The target was the FlgO domain-containing protein of Leptospirillum.

Target sequence: MEKRKLKNGRRPAVWTALAAGALSVLAGCQTTPAVPYVPPKETGVTFPTEPSETLGSLVDRMGKQLEDILDRTSGGEIGLYVAIVKYTDSGGVAHSFGRVLALKLGEKLAKTGRYHVIDPGRIHQALRQEALNQGIVDTRSVVRAARKAGADRVVLGSYTDLGPQIELNTRVIRISDGFVLGQFSEAVDRGSAIMNLIHVGP

Starting minibinder sequence: SEEEYEERLKDLFRREMRKNPEARDRFGDNLDDAMLFIEGNRLLFIVKDNDGEDYFVVFRYDPDEDRLTPLHSVQKL

Structure prediction before any mutation:
């Protein structure tokens, strides 16, 4: 099957010989312009030609660790209610990535049939109410919001740009006493297609 | 209203996707059920293919031209 893909997302801008132009004025000397032929850039929707790590593979790794914590700390209870809070960046802002990641983790957890995942709208609304009442959103506020939403466990996450990688950090908190039942880290390489989900300036 | 704004953005998305024959073939009518996340003029669309697998594309919205420009190729989510 023929694939008609233009790989333009990696090409450096048109290279001109002008970068070394300070010496190009020597008498009788000229640089032969080797203007690289740059094919016309596609302006519309395209499909990739190379595989990359997906959010699904990241969710599988994170979900396994989350399930391990929840399973070993359930005390034999089945059907515990779990709230998964949208992940936030180092500034405390939940971008679309943080919301999608939490959604996908919730879907994975729900597929196990062992946990009830709290509707994202319920936990989001409870968190918004806590922010209005307290003025700050800290771990205590999240626990109170999760309790109001009916959760037995709350999953809190953040991500930090370390340069070559984005590091994700996750904690699982028991609502009854606020105790951290476990935590783990995962990483996303900056070259991953997942970076297209992560907000990149301005 | 917000709902009308979101519906306009989804309509622009469907039109842009349907220009690509591979997108029409892989997603079909599922383009009508895409999930949208708005972050200013940065729009994340998530759509299922014919096998139920999630894919995403981030677009930049130009409000002056009422136009979407994809920021990357269609990626499996």
């Amino acid at each position: 099957m023929e694939k008609r893909k233009l790989k333009n997302g990696r090409r450096p801008a048109v290279w001109t010989a002008l970068a070394a132009g300070a010496l190009s004025v020597l008498a009788g000397c000229q640089t032969t312009p080797a203007v690289p032929y740059v094919p016309p850039k596609e302006t519309g929707v395209t499909f990739p030609t190379e595989p990359s790590e997906t959010l699904g593979s990241l969710v599988d790794r994170m979900g396994k660790q989350l399930e391990d914590i929840l399973d070993r700390t359930s005390g034999g209870e089945i059907g515990l209610y779990v709230a998964i809070v949208k992940y936030t960046d180092s500034g405390g802002v939940a971008h679309s990535f943080g919301r999608v990641l939490a959604l996908k983790l919730g879907e994975k957890l729900a597929k196990t049939g062992r946990y009830h995942v709290i509707d994202p709208g319920r936990i989001h609304q409870a968190l918004r109410q806590e922010a209005l009442n307290q003025g700050i959103v800290d771990t205590r506020s999240v626990v109170r919001a999760a309790r109001k939403a009916g959760a037995d466990r709350v999953v809190l996450g953040s991500y930090t740009d370390l340069g070559p990688q984005i590091e994700l950090n996750t904690r699982v908190i028991r609502i009854s006493d606020g105790f951290v039942l476990g935590q783990f880290s995962e990483a996303v390489d900056r070259g991953s297609a997942i970076m297209n989900l992560i907000h990149v300036g301005p | 209203s917000e709902e009308e704004y979101e519906e306009r953005l989804k309509d622009l998305f469907r039109r842009e996707m349907r220009k690509n024959p591979e997108a029409r073939d892989r997603f079909g009518d599922n383009l009508d059920d895409a999930m949208l996340f708005i972050e200013g003029n940065r729009l994340l669309f998530i759509v299922k293919d014919n096998d139920g697998e999630d894919y995403f594309v981030v677009f930049r919205y130009d409000p002056d031209e009422d136009r979407l420009t994809p920021l990357h190729s269609v990626q499996k989510l």

All structures and changes in binding described here came from computational modelling of the interface, and none was measured.

The first mutant, I38V, left the binder's predicted affinity essentially unchanged. The isoleucine, in strand 1, had only grazed target R99, and the shorter valine made no lasting contact, so there was probably little to lose. The starting design was retained.

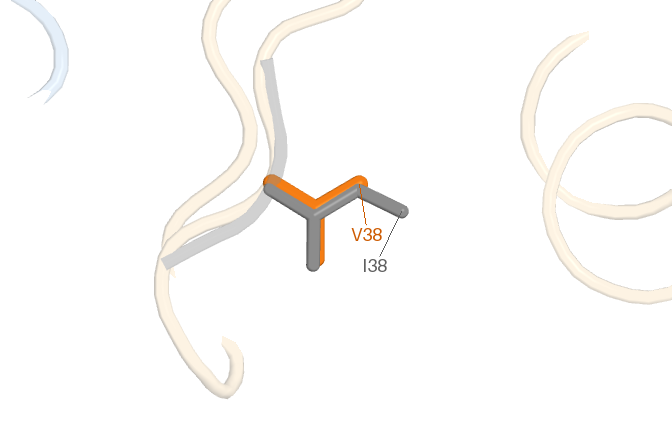
Binder replacement I38V, with the old side chain gray and the new one orange; target residues, blue in the close-ups, are too distant to appear here. In every panel, a dashed line is a polar contact in that particular model; the discussion ignores those that don't recur across predictions.

S73V, in the binder's C-terminal loop, was expected neither to enhance nor to reduce affinity. Valine lay against target T46, F47 and P48 just as serine had, suggesting that a little more nonpolar surface offered no advantage. It was not kept.

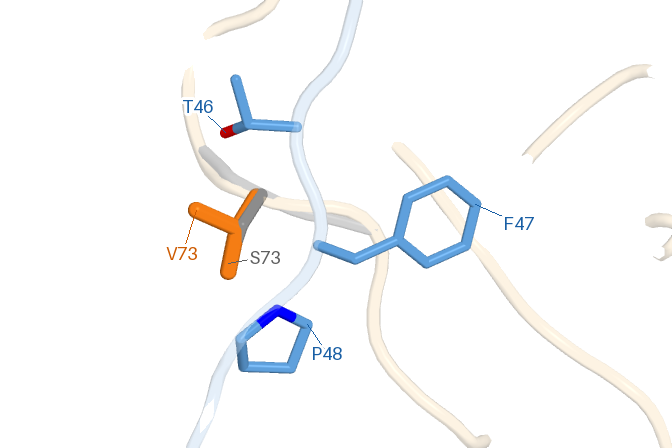
S73V beside target T46, F47 and P48, with the old binder superimposed on the new pose.

Predicted affinity decreased with R42L and Q75V, and the pair was discarded. In strand 2, binder R42 had hydrogen-bonded to target S96 and the backbone of N196. A leucine side chain cannot form such bonds, and it merely brushed target H199 and V200. Binder E39 also lost target H95, whereas V75 preserved the loop's contact with target A193. These contacts implicated position 42, although neither replacement was tested alone.

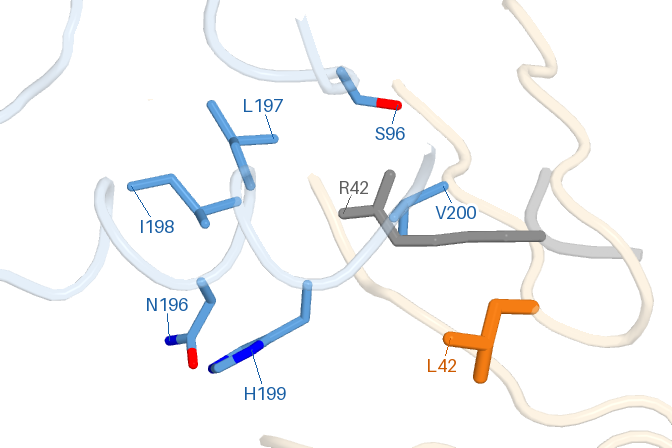
R42L with target S96 and the stretch from N196 to V200.

The helix 2 mutant E22M was predicted to bind about as tightly as the starting design and was set aside. Glutamate and methionine both rested against target F47, so this contact appeared indifferent to charge.

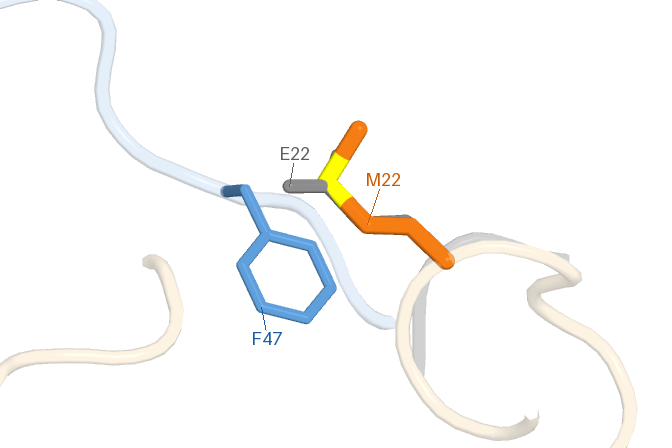
E22M next to target F47.

Combining E39D with V74I made no appreciable difference to predicted affinity. The shorter acid in strand 1 still hydrogen-bonded to target H95. In a shifted pose, binder I74 touched target V45 and T46 as well as F47 and kept the main-chain hydrogen bond to T46, while binder N20 lost target F47. Gains and losses may have cancelled, and neither replacement was adopted.

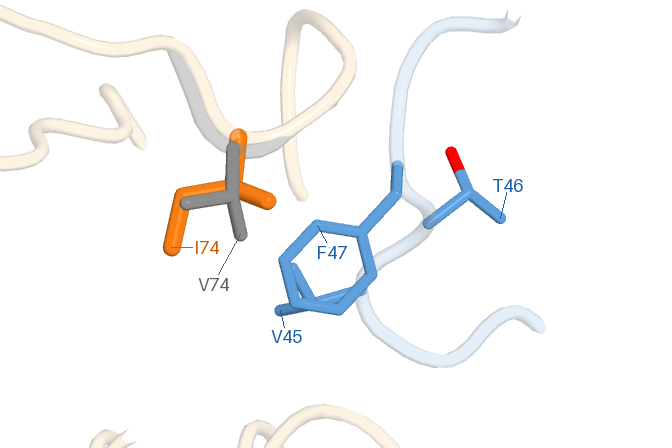
V74I alongside target V45, T46 and F47.

F56R with V74F was expected to reduce affinity greatly and was rejected. Binder F56, in strand 3, had lain against target N196 and L197, and binder V74 against target F47. The mutant could not be placed reliably, so its contacts were unknown. A charge beside the target's leucine or crowding by the new ring could have been responsible.

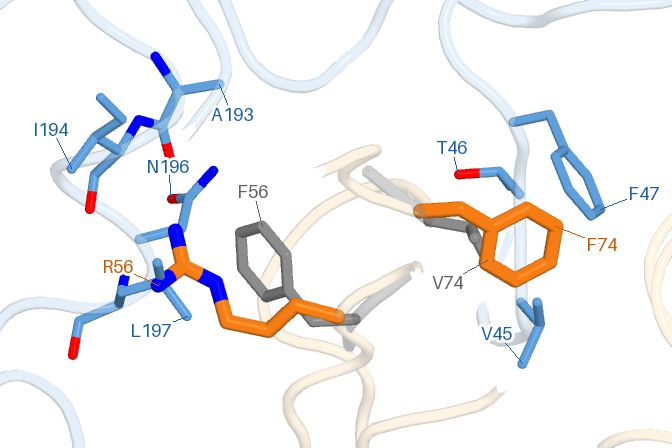
F56R and V74F overlaid on the earlier pose, with target V45 to F47, A193, I194, N196 and L197.

With M17F in helix 1, predicted affinity held steady. The ring reached target F47 in addition to V45, which methionine already touched, but the pose shifted and binder Q75 lost target A193. A new aromatic contact thus brought no net benefit, and methionine stayed.

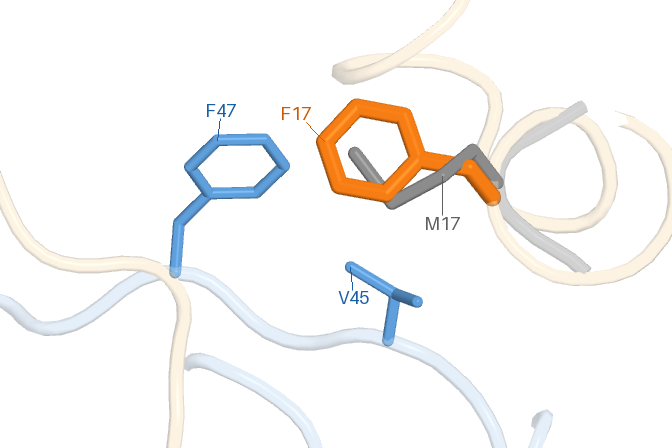
M17F near target V45 and F47, with the old binder superimposed on the new pose.

The mutant carrying R26F and F56Y was predicted to bind much like the starting design, which remained the best design so far. In helix 2, phenylalanine took over arginine's contact with target F47, while binder N20 and F27 lost theirs. Tyrosine still met target L197 and added a hydrogen bond to the backbone of A193, suggesting that position 56 could accommodate a ring with a polar tip.

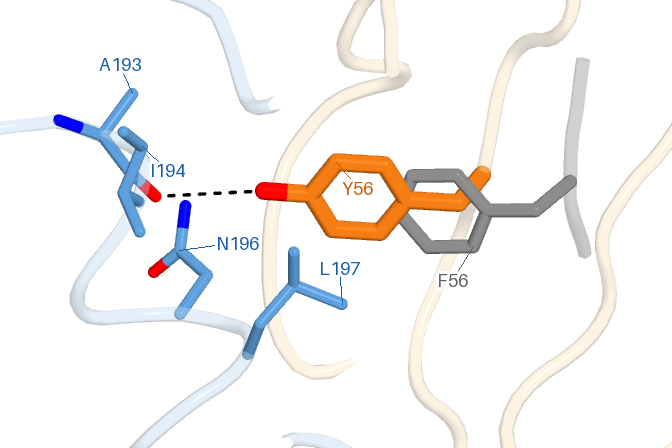
F56Y among target A193, I194, N196 and L197.

E39F with P70N was predicted to bind more weakly and was dropped. The pair removed a side chain that hydrogen-bonded to target H95 and a strand 4 proline that sat against target G44 and V45. Either loss might have mattered, but no trustworthy pose emerged to distinguish them.

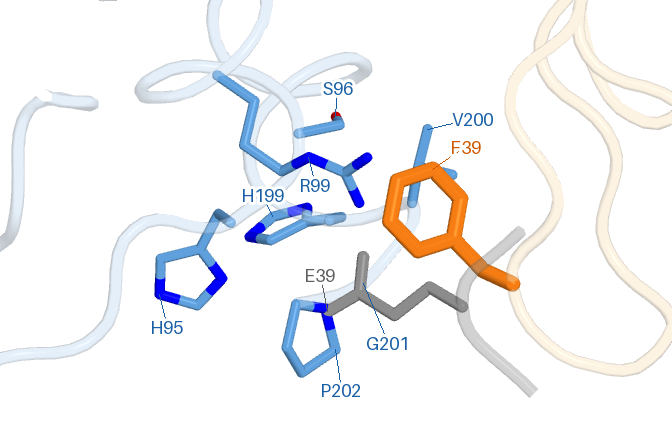
E39F with target H95, S96, R99 and H199 to P202.

S73E produced a large increase in predicted affinity and became the best design so far. Like serine, glutamate touched target F47 and P48, but it formed no salt bridge, so its own contacts did not explain the gain. Elsewhere, binder E39 traded its hydrogen bond to target H95 for a salt bridge with target R99, binder F56 reached target A193, and binder Q75 hydrogen-bonded to target S192. These additions may have outweighed the loss of binder F37's contact with target V100 and binder R42's bond to target N196.

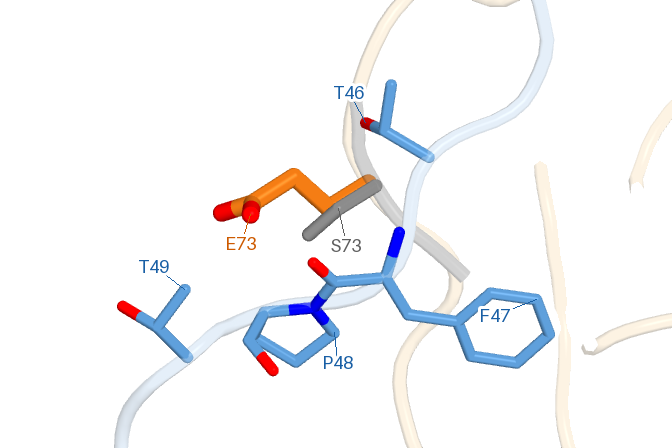
S73E beside target T46, F47, P48 and T49.

When L44V was added to the S73E design, predicted affinity decreased sharply. The strand 2 leucine had spanned target S96 and L197, but valine reached only S96, probably leaving a gap in the hydrophobic packing. The interactions gained with S73E also disappeared. Leucine was retained.

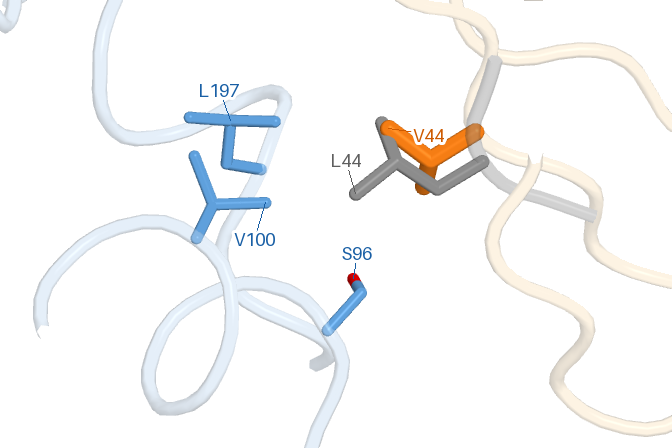
L44V facing target S96, V100 and L197.

D62M, in strand 3, was expected to reduce affinity and was not carried forward. Neither side chain engaged the target consistently, so the effect was presumably indirect. The binder shifted, and its E39, F56 and Q75 gave up the interactions acquired with S73E.

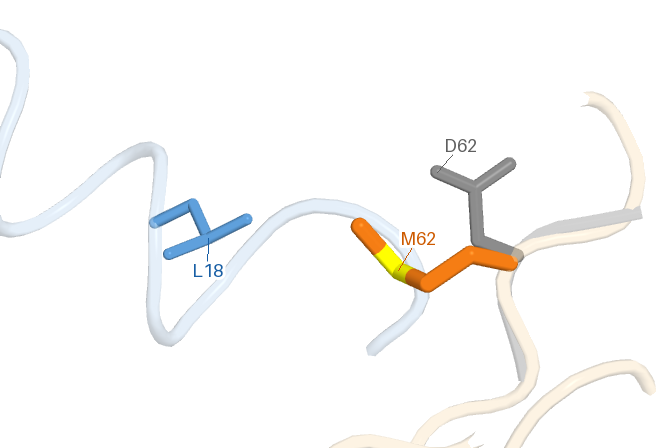
D62M and target L18, with the old binder superimposed on the new pose.

The mutant combining F27D and P70V was predicted to bind far more weakly than the S73E design and was discarded. Binder F27, in helix 2, had touched target F47, and binder P70 had touched target G44 and V45. In the altered pose, neither new residue held a contact, and binder E73 lost target F47 too. The hold on this target loop seemed to loosen, though the two replacements' shares could not be separated.

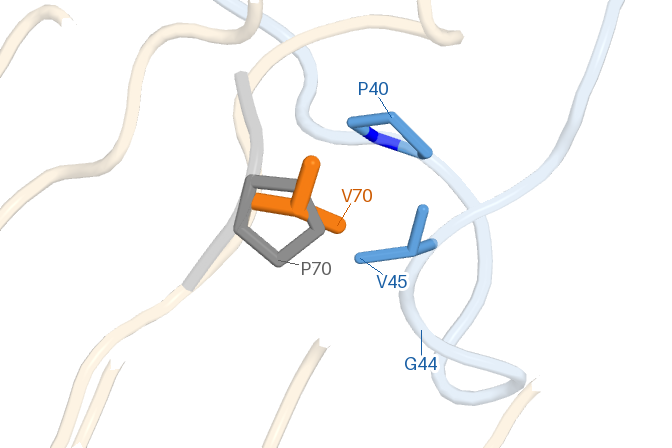
P70V with target P40, G44 and V45, the old binder being superimposed on the new pose.

Predicted affinity increased with I38V and Y55W, and both joined S73E in the best design so far. In strand 3, tyrosine had made no stable contact, whereas the larger tryptophan reached target F47. Binder V38 only skimmed target E2 and P202. As the pose shifted, binder E39 lost its salt bridge and met target P202, and binder R42 hydrogen-bonded to the backbone of target V200. The earlier neutrality of I38V pointed toward the tryptophan as the cause, but that comparison had been made without S73E.

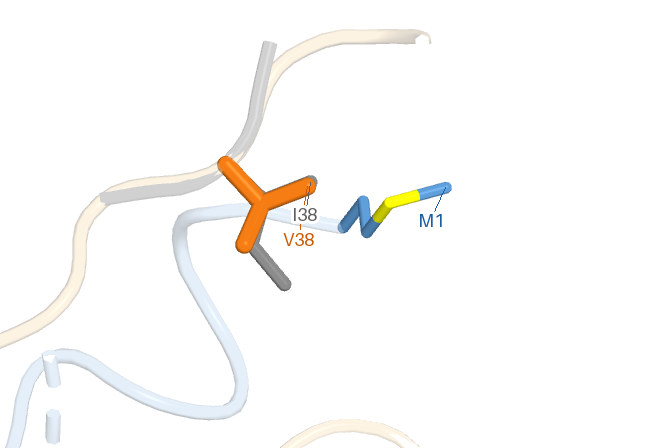
I38V and target M1, with the old binder superimposed on the new pose.

Together, F59A and R60V in strand 3 were expected to reduce affinity substantially, and neither was kept. Binder F59 had covered target V45 with a ring that alanine lacks, while binder R60 had no persistent partner on the target. Lost hydrophobic contact was a plausible cause, but the mutant's pose was too uncertain to confirm it.

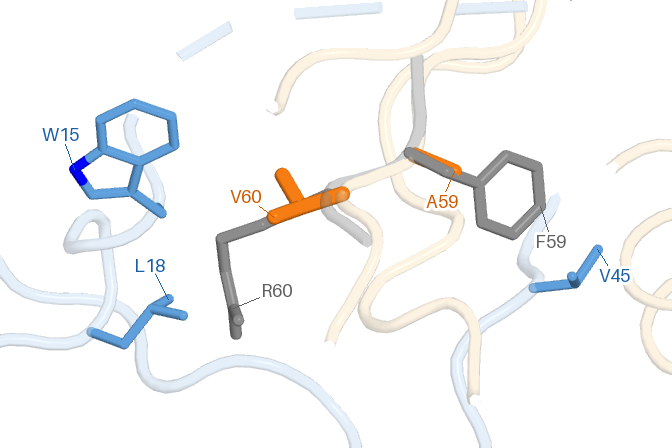
F59A and R60V overlaid on the earlier pose, with target W15, L18 and V45.

The best design overall carried I38V, Y55W and S73E. Its interface was modelled with confidence, and it was predicted to bind far more tightly than the starting design.

Final sequence: SEEEYEERLKDLFRREMRKNPEARDRFGDNLDDAMLFVEGNRLLFIVKDNDGEDWFVVFRYDPDEDRLTPLHEVQKL

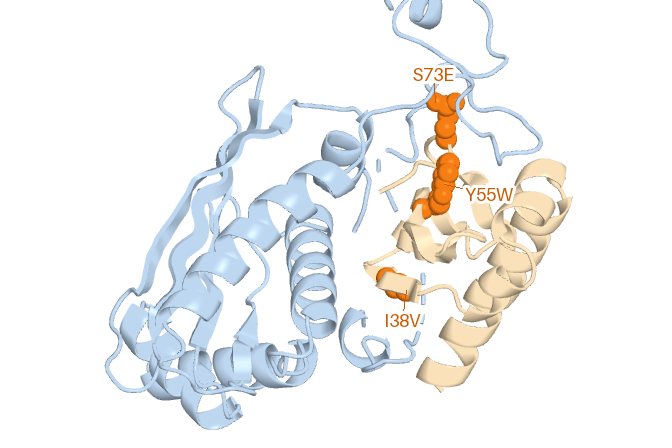
The final complex, with the target pale blue, the binder pale orange and the side chains from I38V, Y55W and S73E as orange spheres.

The predictions favored a binder that enclosed the target loop from G44 to P48, largely with nonpolar and aromatic side chains. Binder M17, F59 and P70 met target V45, binder F27 and W55 met target F47, and binder N20 and V74 hydrogen-bonded to the loop's backbone. Glutamate was strongly preferred to serine or valine at binder position 73, whereas more hydrophobic residues at 22, 26 and 74 brought no evident gain.

Against the target's helices and C-terminus, the predictions favored leucine's reach at binder position 44 and an aromatic ring at 56, both touching target L197, with hydrogen-bonding side chains at binder positions 42 and 75. They argued against shortening binder L44 or exchanging D62 for methionine. On the less direct evidence of paired replacements, they also disfavored a charge at binder position 27 or 56, phenylalanine at 39 or 74, and the loss of R42, F59 or P70.